The target is a Mediator complex subunit 15 KIX domain-containing protein from Caenorhabditis.

Target sequence: MDPILNTFTGWRELRQERRDEIVAQLVVMFHPVAPRIYIEEAKAAERRYFAQATEFTEYLQNVGDFVHRLGRNSRQG

Starting nanobody, numbered sequentially along the chain: QVKLQESGGGLVQPGESLTLSCAVSVRISSINIMGWYRQAPGKQREMVASILPYGLLLYLDSVKGRFTVSRDNTKNTVKLQMNSLKPEDTAIYYCNAVQPTSSGLVFYWGQGTQVTVSS

Co-folded model of the target and the binder:
Amino acid sequence: MDPILNTFTGWRELRQERRDEIVAQLVVMFHPVAPRIYIEEAKAAERRYFAQATEFTEYLQNVGDFVHRLGRNSRQG
Amino acid sequence: QVKLQESGGGLVQPGESLTLSCAVSVRISSINIMGWYRQAPGKQREMVASILPYGLLLYLDSVKGRFTVSRDNTKNTVKLQMNSLKPEDTAIYYCNAVQPTSSGLVFYWGQGTQVTVSS
């Protein structure tokens, strides 16, 4: 297995490098034209959602929704 | 819309094995995240196993080494091989798919299949 792929990790044990890869995937999925302009903001939000979530679906949903809204809701105060 | 149909549940003795299958209405290669969740009576639904992009596999700690999740592209199914079953594995097991859409990240769920391990 590629070292970047972890076959027996629980989601709570994911290291930052793996979580950054999840973020990058989500950003590319929602913003394929210019994903890199969103990466650092998405990473910052992901840290909060990782700390807050009680289960994996909550974590994925929150990060995905945040990434989806990036650039679409930029005028919010 | 992604439709998911689970099969393979049943009543087994402790130590036995079951294979759950999830038939998927679209090509599974087009789905970014797939996996299995379970819910026992009175408990929150919990992630059992997930296949994330680039082959990352996640497992609930209590099933590591006993359960194996996989995609079967030939049969267009997601499978959960469940070995060394214990009474605490008794639950309804749900197949899950997660996909980006124009409306955001969408979770699709099957109807569930009952797994009962006699105590």

All structures and outcomes here are computed predictions, with no experimental check.

Problem: In the first round, is S103L predicted to help or harm binding?

Solution: Neither, really. Binder S103, in CDR3, only grazes target H68, and leucine does the same. The larger hydrophobic side chain appears to find nothing to bury itself against. The starting design remains the baseline, the best design so far.

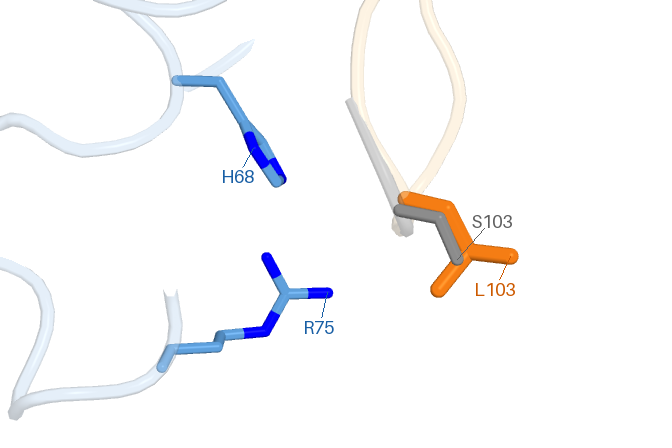
S103L near target H68 and R75, with the old side chain gray, the new one orange and target residues blue. Only one of the repeated predictions is pictured each time, with dashes for its possible hydrogen bonds; the text follows the consensus of the predictions, so the two can differ.

Problem: Is L105Y a favourable change for predicted binding?

Solution: No, strongly unfavourable. Binder L105, in CDR3, rests against target L26, F30 and G64, while its backbone hydrogen-bonds to target Q61. With tyrosine, the complex cannot be modelled reliably. The ring and its hydroxyl may be too large for a hydrophobic site that fits leucine, which stays.

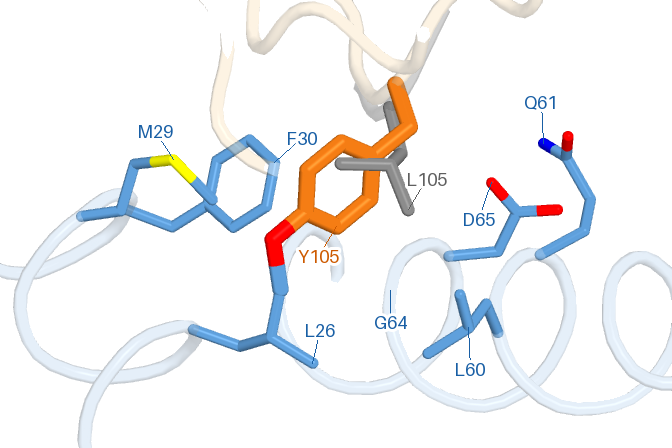
L105Y among target L26, M29, F30, L60, Q61, G64 and D65.

Problem: Does L52D raise predicted binding?

Solution: It doesn't; it lowers it. Binder L52, in CDR2, lies against target I22 and F56, whereas the aspartate variant has no trustworthy placement. Burying a charge beside these nonpolar side chains is probably costly. The baseline holds.

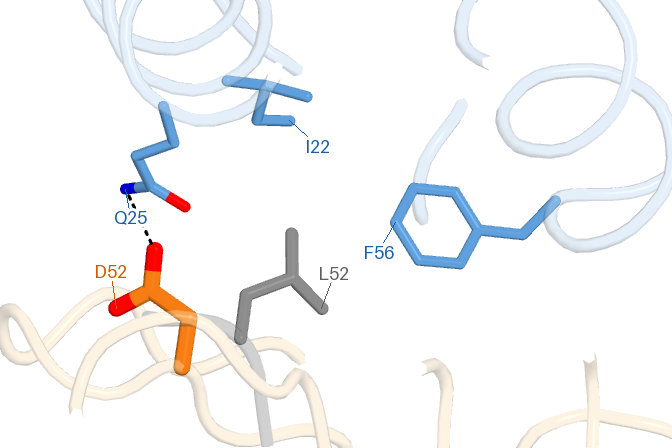
L52D beside target I22, Q25 and F56.

Problem: Does G104L help or harm binding in the prediction?

Solution: It harms it severely. Binder G104, in CDR3, brushes target F30 and H68, and leucine leaves the binding mode uncertain. Glycine needs little room and allows backbone angles that other residues resist, and either property could matter here. It is retained.

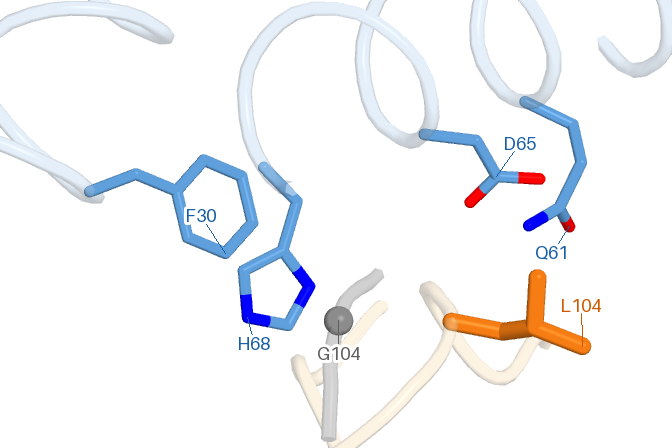
G104L with target F30, Q61, D65 and H68.

Problem: Would T101I be expected to favour binding?

Solution: No, it is unfavourable and is set aside. Binder T101, in CDR3, lightly touches target F30 and H68, while isoleucine brushes only F30. Binder framework residue R45 gains a salt bridge to target E55 and a hydrogen bond to target T57, so the contacts do not readily explain the decline.

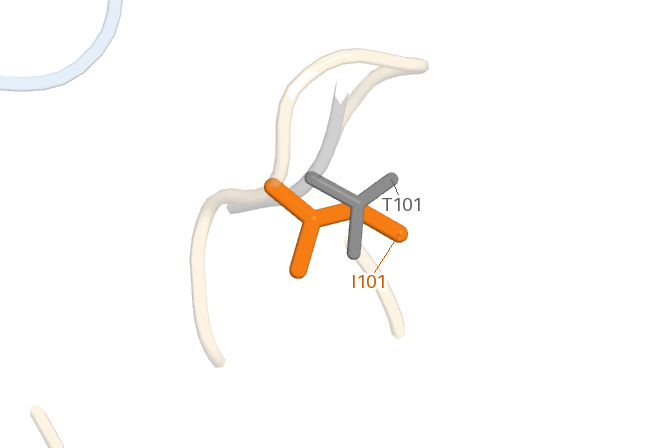
T101I, with no target residue close enough to be drawn.

Problem: Does P100A increase modelled binding?

Solution: It does, and the substitution enters the baseline. Alanine keeps this CDR3 position against target M29 and F30, but the binder shifts. Its Y37 now meets target F56, and its R45 forms a salt bridge with target E55 and a hydrogen bond to target T57. Binder M47 leaves target W11, and binder L52 leaves target F56.

Removing proline's rigid ring may let the loop settle more comfortably. The R45 contacts alone are an unlikely explanation, since they also appear with T101I.

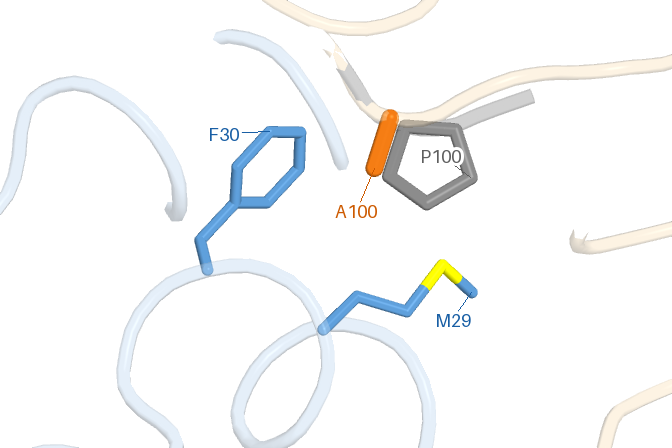
P100A against target M29 and F30.

Problem: Is L58H predicted to help or harm binding?

Solution: It harms it greatly. Binder L58, in CDR2, nestles against target R18, I22 and F56, and histidine yields no dependable arrangement of the complex. A polar ring probably suits this largely nonpolar patch poorly. Leucine stays.

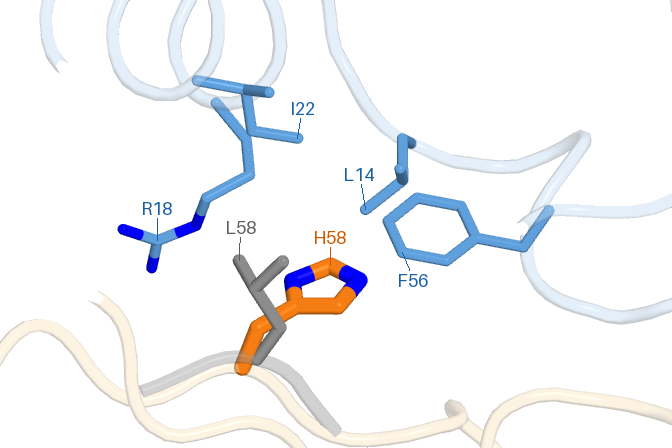
L58H, laid onto the earlier design's pose, with target L14, R18, I22 and F56.

Problem: Is L105T favourable for computed binding?

Solution: No, unfavourable. Threonine preserves the backbone hydrogen bond to target Q61 but gives up leucine's packing against target F30, L60 and G64. Binder F107 also loses target L60. Together with the tyrosine round, this suggests that the site needs a nonpolar side chain of about leucine's size. The baseline is unchanged.

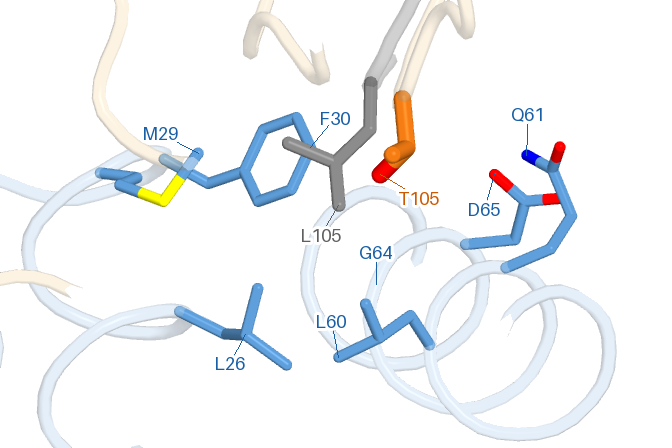
L105T among target L26, M29, F30, L60, Q61, G64 and D65.

Problem: Does N32G raise predicted binding?

Solution: It does, and it joins P100A in the baseline. Binder N32, in CDR1, presses on target M29, which glycine only skims. Binder Y37 also loses target F56, and binder F107 loses target L60. These losses do not explain the gain, though moving a polar amide away from methionine or freeing the loop might contribute.

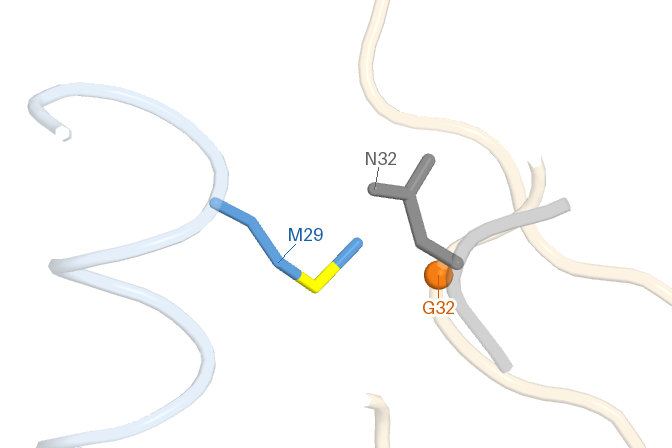
N32G beside target M29.

Problem: Is S103R expected to help or harm binding?

Solution: Neither, really. Like serine, arginine makes only glancing contact with target H68, and its charge finds no partner. Binder F107 regains target L60 without evident benefit. The baseline keeps serine.

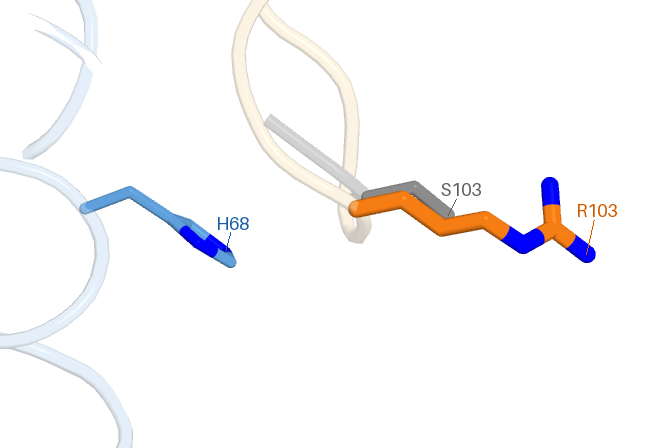
S103R near target H68.

Problem: Is G55N a favourable substitution for modelled binding?

Solution: No, highly unfavourable. Binder G55, in CDR2, grazes target Q25, while asparagine makes no lasting contact. Backbone hydrogen bonds vanish between binder Y54 and target Q25, and between binder L105 and target Q61. Glycine may support a turn that seats the whole binder, and it is kept.

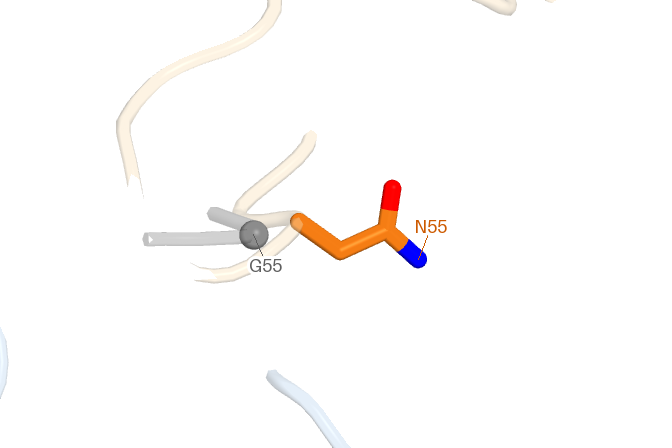
G55N, with the old binder laid onto the new pose and no target residue close enough to be drawn.

Problem: Does A100G raise computed binding?

Solution: It doesn't; binding is about flat. Without alanine's methyl group, contact with target M29 and F30 becomes faint. Binder I33 loses target M29, and binder R45 loses its hydrogen bond to target T57. This suggests that the earlier gain owes more to removing proline than to alanine's packing. Alanine remains.

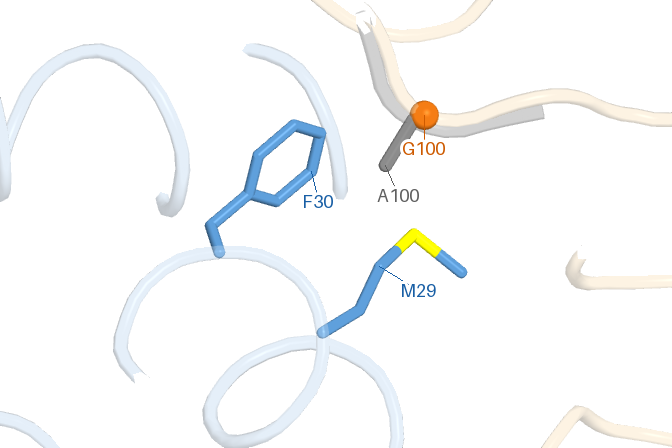
A100G next to target M29 and F30.

Problem: Does G104K help or harm predicted binding?

Solution: It harms it badly and is dropped. Glycine skims target F30, D65 and H68, while lysine skims only D65 and H68 and forms no salt bridge. Binder L105 gains a backbone hydrogen bond to target D65, but binder I33 leaves target M29 and binder R45 loses its hydrogen bond to target T57. As with leucine, a side chain here seems to disturb the loop's fit.

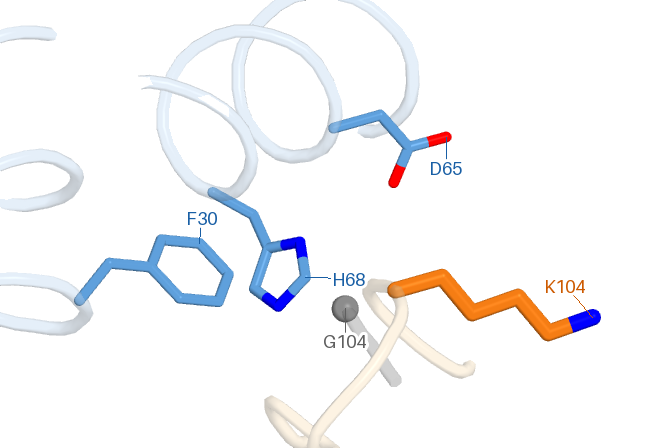
G104K with target F30, D65 and H68.

Problem: Is S103A predicted to be favourable for binding?

Solution: It is neutral, neither favourable nor harmful. Alanine keeps the same faint touch on target H68, so serine's hydroxyl appears dispensable. Leucine, arginine and alanine all make little difference, as expected of an exposed position. The baseline stands.

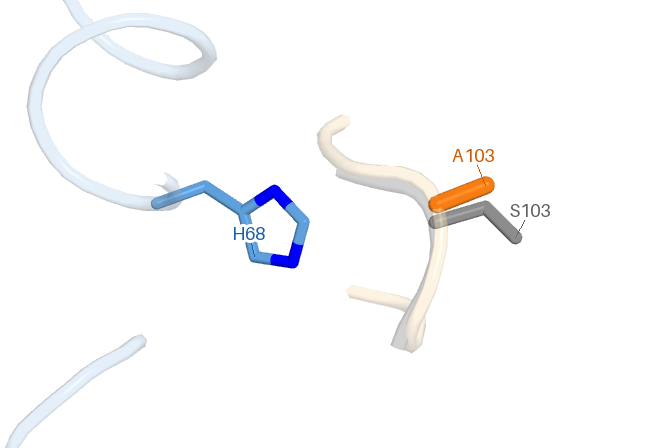
S103A near target H68.

Problem: Does L52I increase predicted binding?

Solution: It doesn't; it reduces it. Leucine now sits against target I22 and Q25, whereas isoleucine scarcely reaches I22. Binder Y54 loses its backbone hydrogen bond to target Q25, and binder L56 loses target I22, although binder L105 and F107 pick up target L26 and L60, respectively. Branching nearer the backbone probably gives the wrong shape despite similar hydrophobicity. Leucine is retained.

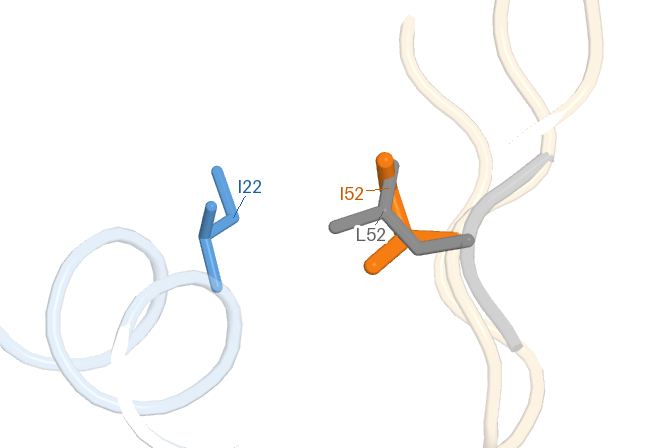
L52I beside target I22, with the old binder laid onto the new pose.

Problem: Is L52F expected to help or harm binding?

Solution: It helps, and it joins N32G/P100A in the baseline. Phenylalanine maintains the packing on target I22 and Q25. Binder L56 takes over from binder P53 against target Q25, and binder F107 regains target L60. Set beside aspartate and isoleucine, the result suggests a preference for a nonpolar side chain that carries its bulk farther from the backbone.

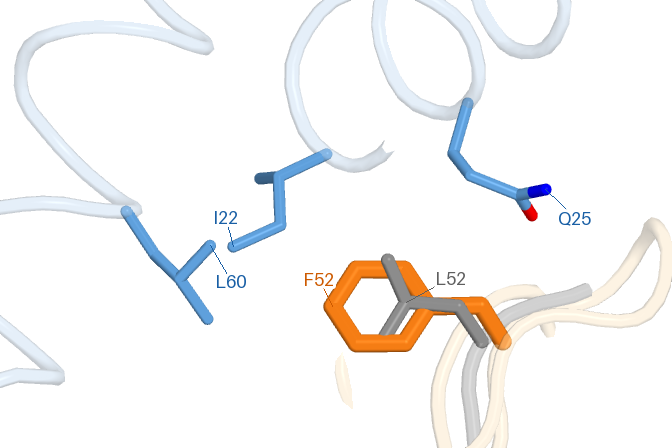
L52F with target I22, Q25 and L60.

Problem: With F52 now in the binder, is G104K favourable for predicted binding?

Solution: No, unfavourable again, though by a smaller margin. Glycine brushes target F30, D65 and H68, while lysine brushes target F30, Q61 and D65. Binder S103 gains a backbone hydrogen bond to target H68. These contacts do not account for the decline, but the result again points to a loop that prefers glycine, which stays.

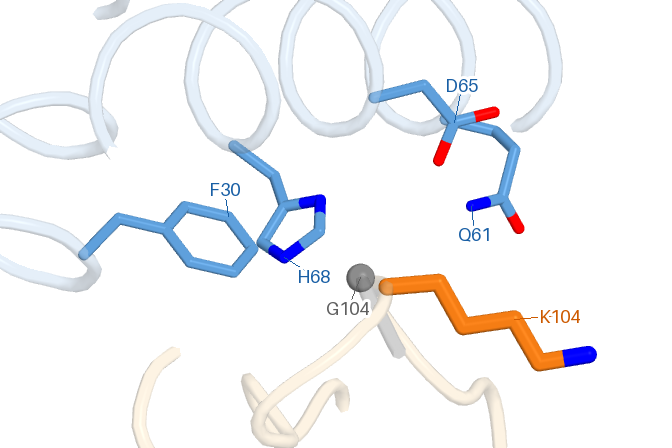
G104K among target F30, Q61, D65 and H68.

The best design overall is N32G/L52F/P100A. It is predicted to bind far better than the starting nanobody, and its interface is modelled with confidence.

Final sequence: QVKLQESGGGLVQPGESLTLSCAVSVRISSIGIMGWYRQAPGKQREMVASIFPYGLLLYLDSVKGRFTVSRDNTKNTVKLQMNSLKPEDTAIYYCNAVQATSSGLVFYWGQGTQVTVSS

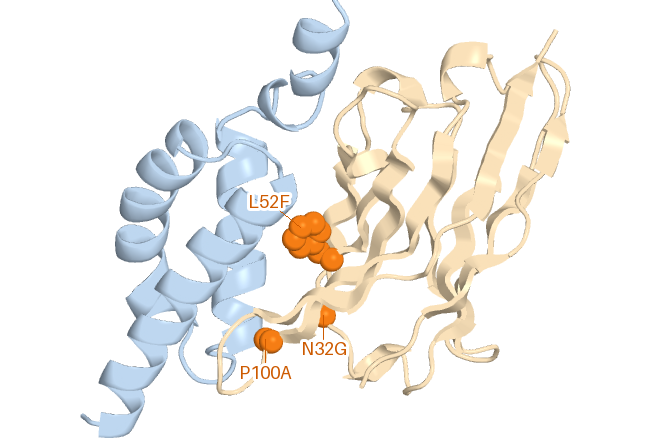
The whole final complex, with the target pale blue, the binder pale orange and side chains that differ from the start shown as orange spheres.

Against this target, the predictions favor well-fitted nonpolar side chains on a mostly helical surface. In CDR2, binder F52, L56 and L58 surround target I22, with phenylalanine the best of the residues tried at 52 and leucine preferred to histidine at 58. Binder Y54 covers target Q25, V28 and M29 and makes a backbone hydrogen bond to Q25. Binder I33, P53 and A100 also meet target M29.

In CDR3, the predictions favor leucine at 105, against target F30, Q61 and G64, with binder F107 alongside on target T57, L60 and Q61. Backbone hydrogen bonds link binder S102 to target H68 and binder L105 to target Q61. The framework adds Y37 and W109 on target T57, M47 on target F56 and a salt bridge from R45 to target E55, though no round tests these positions. Binder D61 remains close to the like charge of target E13, also untested.

Elsewhere in the binder's loops, the predictions favor small residues: glycine at 32, 55 and 104, and alanine or glycine in place of proline at 100. Position 103 tolerates every substitution tried and rewards none. They weigh against aspartate or isoleucine at 52, isoleucine at 101, tyrosine or threonine at 105, and added side chains at 55 or 104, even where these bring new contacts elsewhere.